Researcher: The target is a PKD domain-containing protein from Kribbella.

Target sequence: MAQYRNVLFPKLGVKVQPVGRTLVNLDTIVYTDESKVSVNTVTLLGFPVVVEATPVSYTWHFGDGASVTTTTPGEAYPAKEITHKYMKRGNVKVTLTTNYAARYNVAGTGWQYVDGTVPIVGPATALLVREAVPVLVDPQR

Starting minibinder: SEEEEEEVKEEISALLKKLKELKKNGKGKSKTKKIIKIIKELVQIMLIFGLKSLSELVKELEEIEKES

Backbone model:
């Protein structure tokens, strides 16, 4: 039962750099490397139902109230494709909503298209935002 | 919301009732086409309103199959 939900519309996690901890005012990189077109078949009353799920956009929730929507899944360092600066220390949870275009075909009778997108929230990635410690010595003097 | 969830459940229940009647009352060769149309409606509802009802729908459809 739970297998159908995860297989039809994959729940994509967020990878962050730096891992686990970042700094106030530092570019924190986010991406997902699991994005793909998923084609699956379920059987309803003996009829095969083919479901195709295509990622078409990605809404990144940074856990500080900010969000951004992109059409790409991001990329790890050094690309810095999708970044966010946290301005307040504390624990945040970063999540990704993957917006899927969906179509389905019941018993080979033709494709039916879902109007709009299917938003799928993935698992959270915990991140500790720390303050940079001020330098107490004067390196120039 | 609870209101949206209740409305979806009522719509699903009505469609399942139609499926039960179709399986019992069988109307020749067009029965399969009518069942497929209802399945298309159920799948659309499932995909629009999310996956939380998918396992329940599969379970209820399996129960209808056994009762037939």
């Amino acid at each position: 039962m739970a297998q159908y939900r995860n297989v039809l519309f994959p729940k994509l996690g967020v990878k962050v750099q730096p891992v686990g901890r970042t700094l106030v005012n530092l570019d924190t990189i986010v991406y997902t490397d699991e994005s793909k077109v998923s084609v699956n078949t379920v059987t309803l009353l003996g009829f095969p139902v083919v479901v195709e799920a295509t990622p078409v956009s990605y809404t990144w929730h940074f856990g500080d109230g900010a969000s951004v929507t992109t059409t790409t899944p991001g990329e790890a360092y050094p690309a810095k494709e999708i970044t966010h600066k946290y301005m307040k220390r504390g624990n945040v949870k970063v999540t990704l909503t993957t917006n899927y275009a969906a179509r389905y075909n019941v018993a080979g009778t033709g494709w039916q298209y879902v109007d709009g997108t299917v938003p799928i929230v993935g698992p959270a990635t915990a991140l500790l935002v720390r303050e940079a410690v001020p330098v107490l010595v004067d390196p120039q003097r | 919301s609870e209101e949206e969830e209740e409305e979806v459940k009522e719509e699903i229940s009505a469609l399942l009732k139609k499926l039960k009647e179709l399986k019992k009352n069988g109307k020749g060769k067009s029965k399969t086409k009518k069942i497929i149309k209802i399945i298309k409606e159920l799948v659309q509802i499932m995909l629009i309103f999310g996956l939380k009802s998918l396992s329940e729908l599969v379970k209820e459809l399996e129960e209808i199959e056994k009762e037939s």

Every structure and binding outcome here is a prediction, with nothing measured.

The first step mutates the binder with T32S, L54I and L61N. What happens?

Modeller: The step is predicted to be neutral, so the parent sequence stays. S32 loses target F47. N61 keeps target L45 but loses L44, while I54 in the loop trades target R5 for V42 and L44. The binder's L19 and E65 also leave target L45. The new hydrophobic contacts may offset these losses.

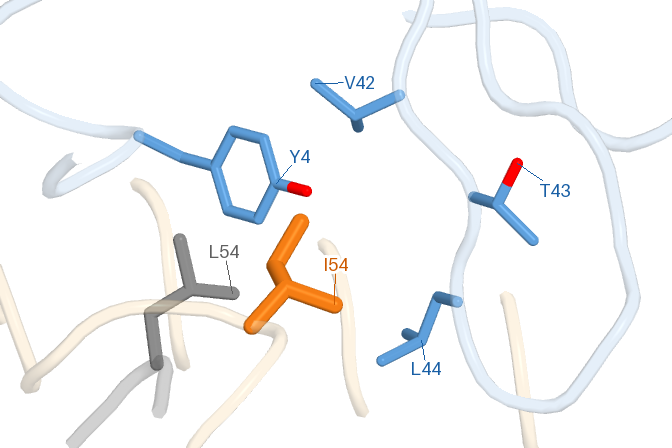
L54I near target Y4, V42 and L44, with the old binder overlaid on the new pose; close-ups show old side chains gray, new ones orange and target residues blue. Here and below, any dashes link polar atoms that lie close in one sampled model; some don't hold up in repeat predictions, and the text doesn't count them.

Researcher: What about I36E, L47I and L51V?

Modeller: Predicted binding is sharply reduced. In helix 2, I36 touches target F47, V106 and T109, but glutamate keeps only F47. I47 retains leucine's partners, and the shorter V51 in the loop loses target R5 and F9. A charge against a hydrophobic patch is a plausible cost, though the mutations aren't separated.

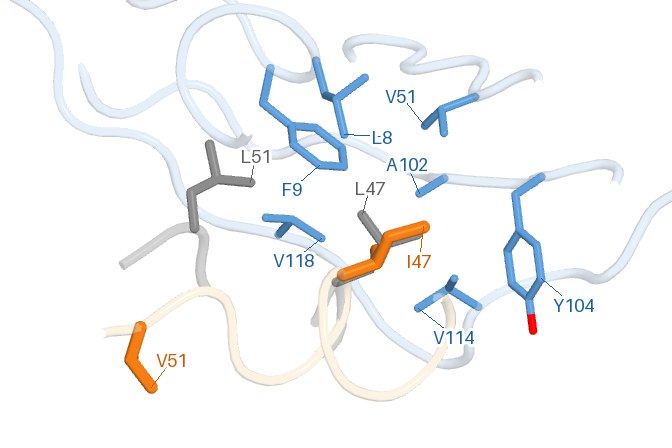
L47I and L51V with target F9, Y104 and V114.

Researcher: And V43A with L47Y?

Modeller: They score far below the parent sequence, with no reliable binding pose. Both sit in helix 2, where V43 rests against target V49 and Y104, and L47 against F9, Y104 and V114. Alanine might leave a cavity, and tyrosine might crowd its neighbours.

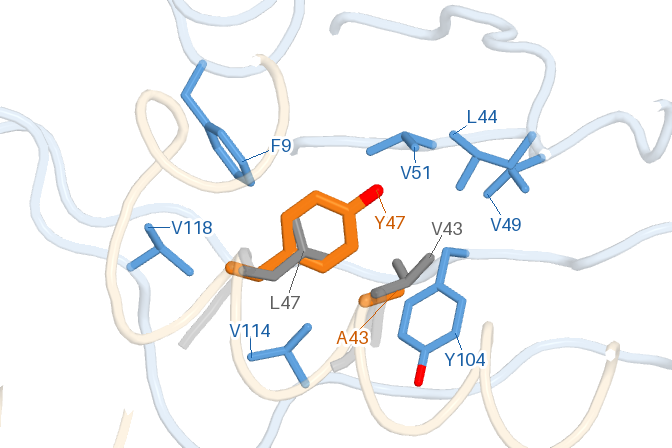
L47Y and V43A with target F9, V49 and Y104.

Researcher: How do L47N, L51V and E62S fare?

Modeller: The calculation strongly disfavors them and cannot place the binder with confidence. Asparagine brings a polar amide to the hydrophobic site of L47, and valine shortens a side chain that reaches target R5 and F9. E62 only grazes target M1, so it seems the least likely cause.

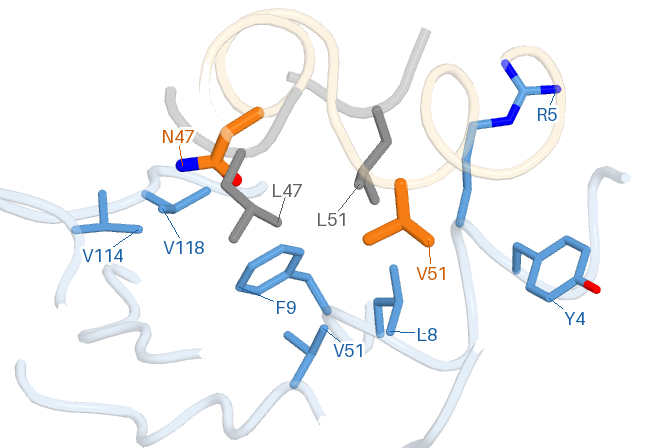
L47N and L51V on the earlier design's pose, near target R5, F9 and V114.

Researcher: Next are Q44K, K52D and V58K.

Modeller: The predicted effect is positive, and all three enter the parent sequence. K44 keeps target Y104 but drops V114, and D52 has no consistent partner. In helix 3, K58 lies against target L44, which valine hardly reaches, while the binder's L54 gains target V42. Lysine's long hydrocarbon stem may help cover that hydrophobic strand.

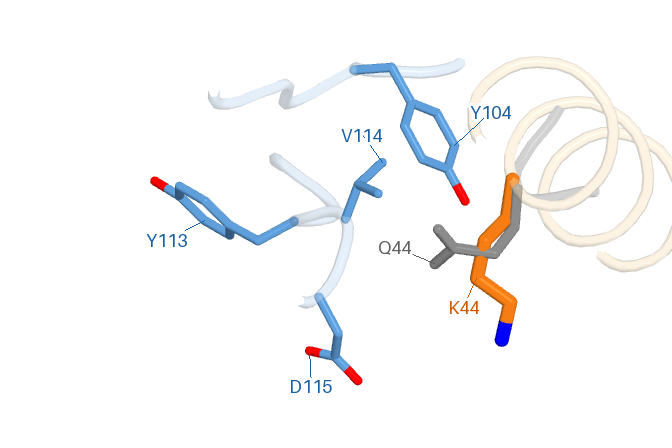
Q44K with target Y104, V114 and D115.

Researcher: What do I39F, L51F and L61M do?

Modeller: They are predicted to be strongly deleterious, leaving no dependable pose. I39 in helix 2 nestles among target L44, L45, F47 and V106, where a rigid ring may not fit. L61 in helix 3 shares target L44 and L45, whereas L51 only brushes L8 and F9. The blame can't be assigned to one mutation.

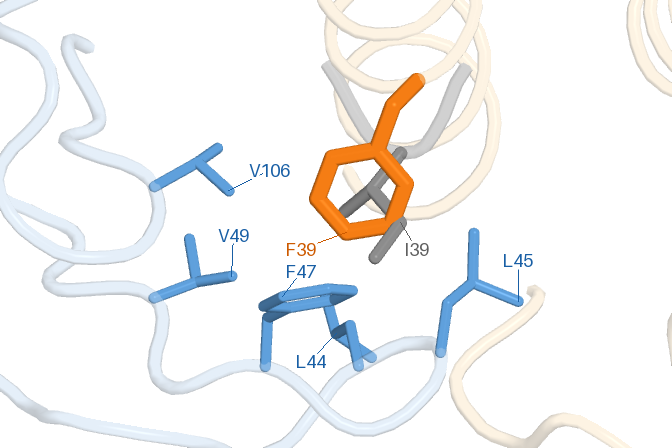
I39F with target L44, L45, F47 and V106.

Researcher: And I39T, K44A and L61F?

Modeller: This variant scores below the parent sequence, in a shifted pose. The smaller, polar T39 loses target L44 and F47, F61 loses L45, and A44 still touches Y104. Binder L47 and I48 gain backbone hydrogen bonds to target R5, but these apparently don't repay the lost hydrophobic contact.

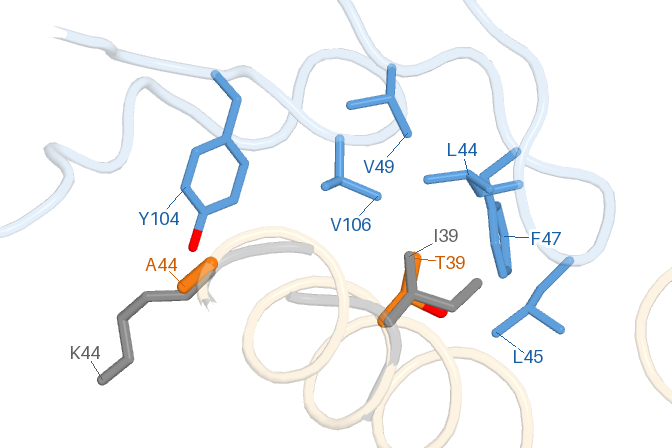
I39T and K44A with target L45, F47, Y104 and V106.

Researcher: What comes of L51V, K58R and L61P?

Modeller: Predicted binding is reduced, and the pose moves. V51 has no lasting contact, R58 gives up target L44 and merely skims L45, and P61 loses both leucines. Proline lacks the backbone NH a helix needs, so it may distort helix 3. The binder's L54 and E65 lose their contacts too.

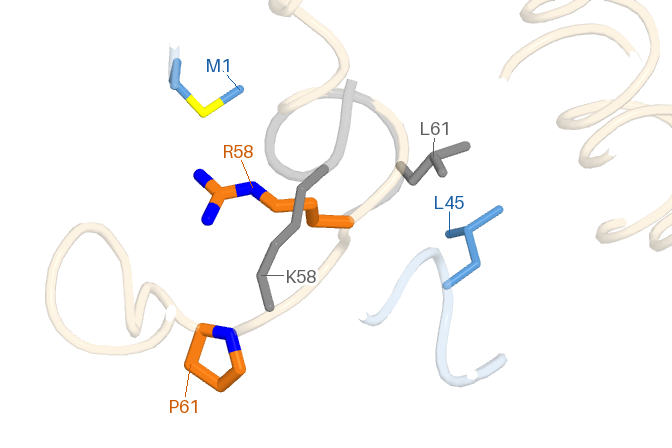
K58R and L61P near target M1 and L45, with the old binder overlaid on the new pose.

Researcher: How about V43K with L61V?

Modeller: The predicted effect is strongly negative, and no credible complex emerges. Lysine puts a long, charged side chain where valine meets target V49 and Y104, probably at the cost of burying that charge. The shorter V61 may also cover target L44 and L45 less well.

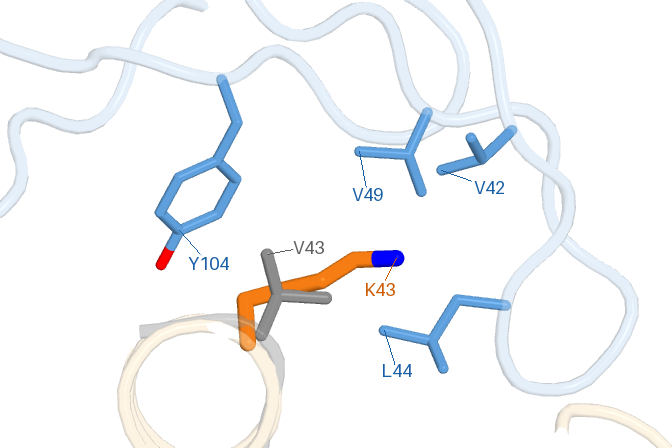
V43K with target L44, V49 and Y104.

Researcher: The next step has K40E, L54R and K58E.

Modeller: It is disfavored by the calculation. In helix 2, E40 keeps the backbone hydrogen bond to target Y104 but loses lysine's hydrogen bond to T109. As the pose shifts, R54 leaves target L8 and V42, and E58 leaves L44, both meeting M1 instead. Binder L61 also loses target L44, so poorer coverage of that strand may contribute.

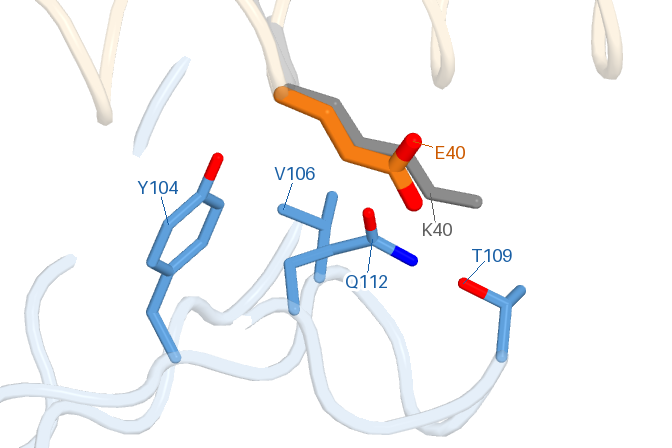
K40E with target Y104, V106, T109 and Q112.

Researcher: What about I39W, K40L and K44L?

Modeller: They score far below the parent sequence, without a trustworthy pose. Tryptophan is probably too bulky for the site among target L44, L45, F47 and V106, echoing the phenylalanine variant. Leucine at binder position 40 also cannot donate the hydrogen bond to target T109, and position 44 loses its charge beside Y104.

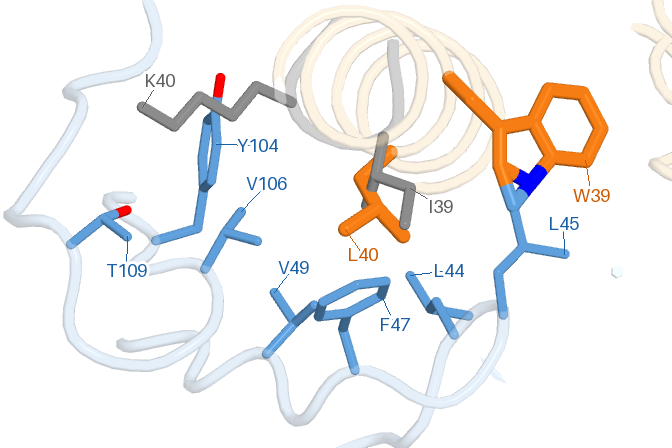
K40L and I39W with target F47, V106 and T109.

Researcher: And I39L, L47V and E65K?

Modeller: Together they are predicted to be deleterious. Of isoleucine's partners, L39 keeps only target F47. V47 holds on to target V114 but loses F9, V51 and Y104, and K65 in helix 3 leaves L45. The binder's K40 also loses its backbone bond to target Y104. Contact thins in several places, with no single cause evident.

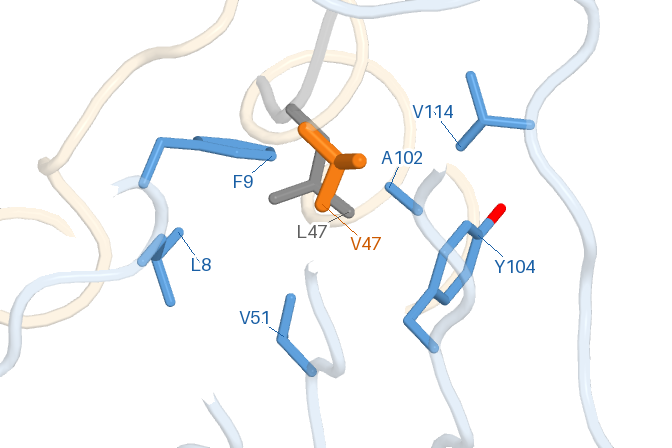
L47V with target F9, V51, Y104 and V114.

Researcher: What do L19I, I35L and D52S change?

Modeller: Predicted binding is essentially unchanged, and the parent sequence stays. I19 in helix 1 still meets target L45, and L35 in helix 2 still meets F47, suggesting that these sites accept similar aliphatic shapes. S52 gains a backbone-to-backbone hydrogen bond with target L8, without an evident net benefit.

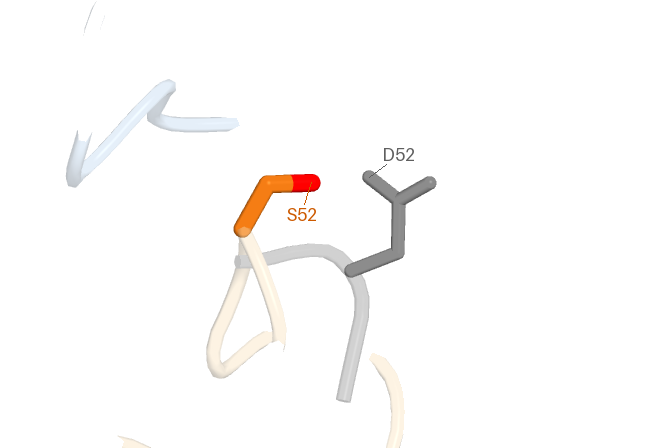
D52S, with the old binder overlaid on the new pose and no target residue near enough to draw.

Researcher: How do L54R, L61V and E65D do?

Modeller: The predicted effect is negative, with a displaced pose. R54 only brushes target R5 and V42, whereas leucine sits against L8 and V42. V61 and D65 keep target L45, but both V61 and the binder's K58 lose L44. Again, arginine seems a poor substitute at a hydrophobic site, although it never appears alone.

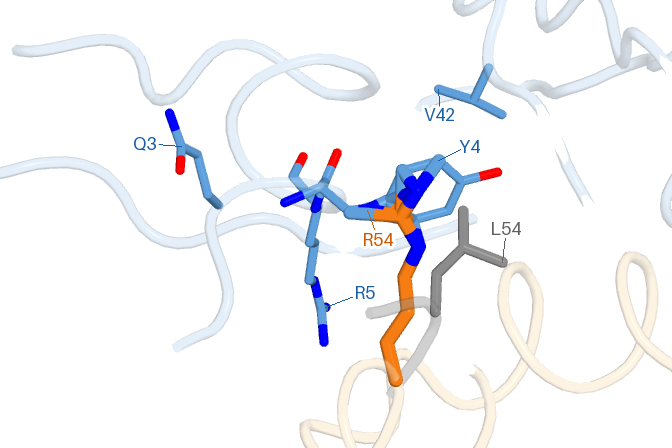
L54R near target R5 and V42, with the old binder overlaid on the new pose.

Researcher: What about L51F with S53T?

Modeller: The pair is predicted to be beneficial and joins the parent sequence. Both lie in the loop between helices 2 and 3. T53 reaches target N6, where serine has no regular partner, perhaps through its extra methyl group. F51, like leucine, only grazes target L8 and F9, so the contacts don't reveal what it adds. Its tolerance here points toward I39F or L61M in that earlier loss.

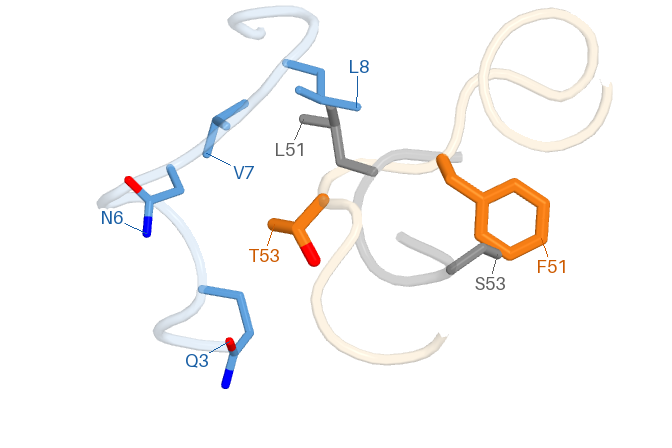
S53T and L51F near target N6 and L8, with the old binder overlaid on the new pose.

Researcher: Next come L19E, G50W and D52T.

Modeller: Predicted binding is greatly reduced, and the pose becomes uncertain. In the parent sequence, D52 now forms a salt bridge with target K11, which threonine cannot make, and a backbone hydrogen bond with L8. Glutamate puts a charge beside target L45. Tryptophan replaces a loop glycine close to target F9, V118 and I120, and could clash or strain the turn.

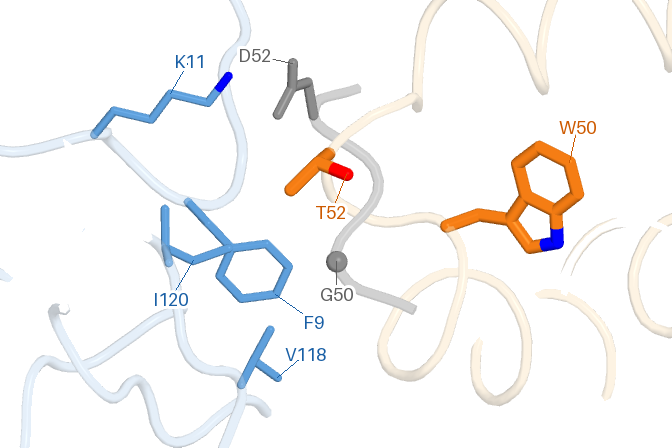
G50W and D52T on the earlier design's pose, near target F9, K11, V118 and I120.

Researcher: And K23F, I39L and L47V?

Modeller: The calculation favors them, and they are carried forward. F23 gives helix 1 a new hydrophobic contact with target L45, which lysine doesn't hold. L39 keeps target L44 and F47 but loses L45 and V106, and V47 keeps V51 and Y104 but loses F9 and V114. Binder V43 picks up target V106.

I39L and L47V also appear in the disfavored step with E65K, so context matters. F23 may make the difference, but E65 is retained here and the loop has changed too.

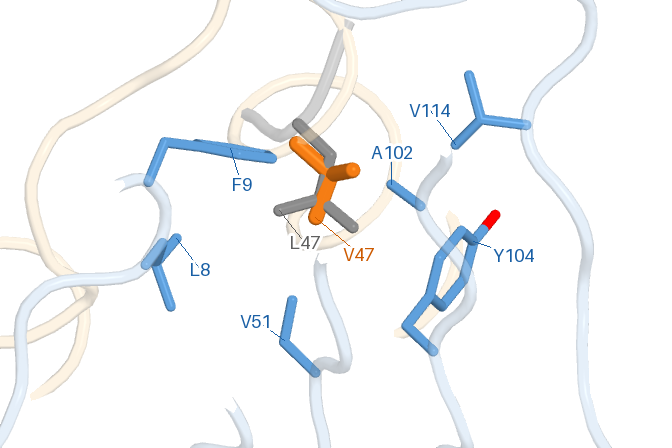
L47V with target F9, V51, Y104 and V114.

Researcher: What about D52P and K58E?

Modeller: They score below the parent sequence. Proline loses both the backbone hydrogen bond with target L8 and the salt bridge with K11. E58 only skims target T43 and L44, whereas lysine lies along L44 and donates a hydrogen bond to the T43 backbone. Binder T53 also loses target N6. Regained contacts in helix 2 apparently don't compensate.

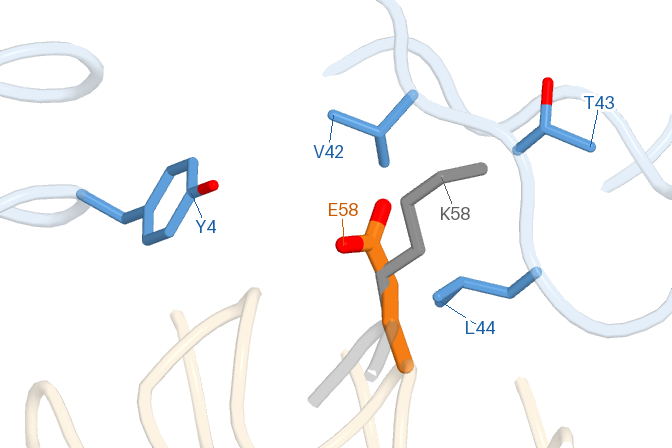
K58E with target V42, T43 and L44.

Researcher: Which design comes out best?

Modeller: The one carrying K23F, I39L, Q44K, L47V, L51F, K52D, S53T and V58K. Its predicted binding is far better than the start's, and its modelled interface is confident.

Its sequence is: SEEEEEEVKEEISALLKKLKELFKNGKGKSKTKKIIKILKELVKIMVIFGFDTLSELKKELEEIEKES

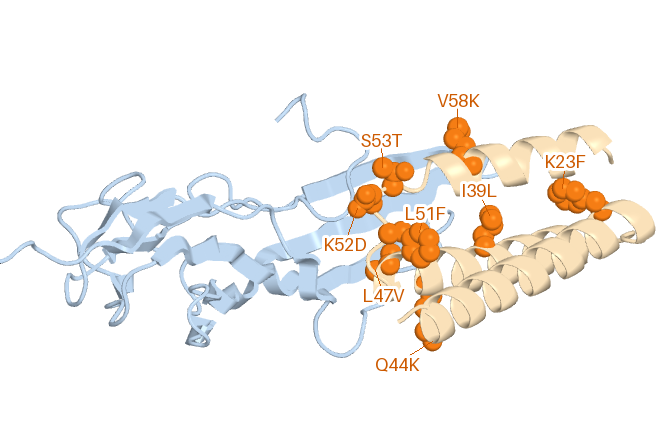
The whole final complex, with the target pale blue, the binder pale orange and side chains that differ from the start as orange spheres.

Researcher: What does this target want from a binder?

Modeller: The predictions favor hydrophobic coverage of target L44, L45 and F47, supplied by binder L19, F23, I35, I36, L39 and L61. Small or medium aliphatic side chains at binder positions 43 and 47 suit the surface around target V49, V51 and Y104, and leucine or isoleucine at 54 suits target V42.

Polar contacts complete the interface: binder K40 with target T109, D52 with K11 and the L8 backbone, T53 against N6, and K58 with the T43 backbone.

Disfavored variants carry aromatics at binder position 39, charges at 19, 36, 43 or 54, alanine at 43, tyrosine or asparagine at 47, tryptophan at 50, valine at 51, glutamate at 58, or proline at 52 or 61. Since every step combines mutations, these are patterns to avoid rather than isolated effects.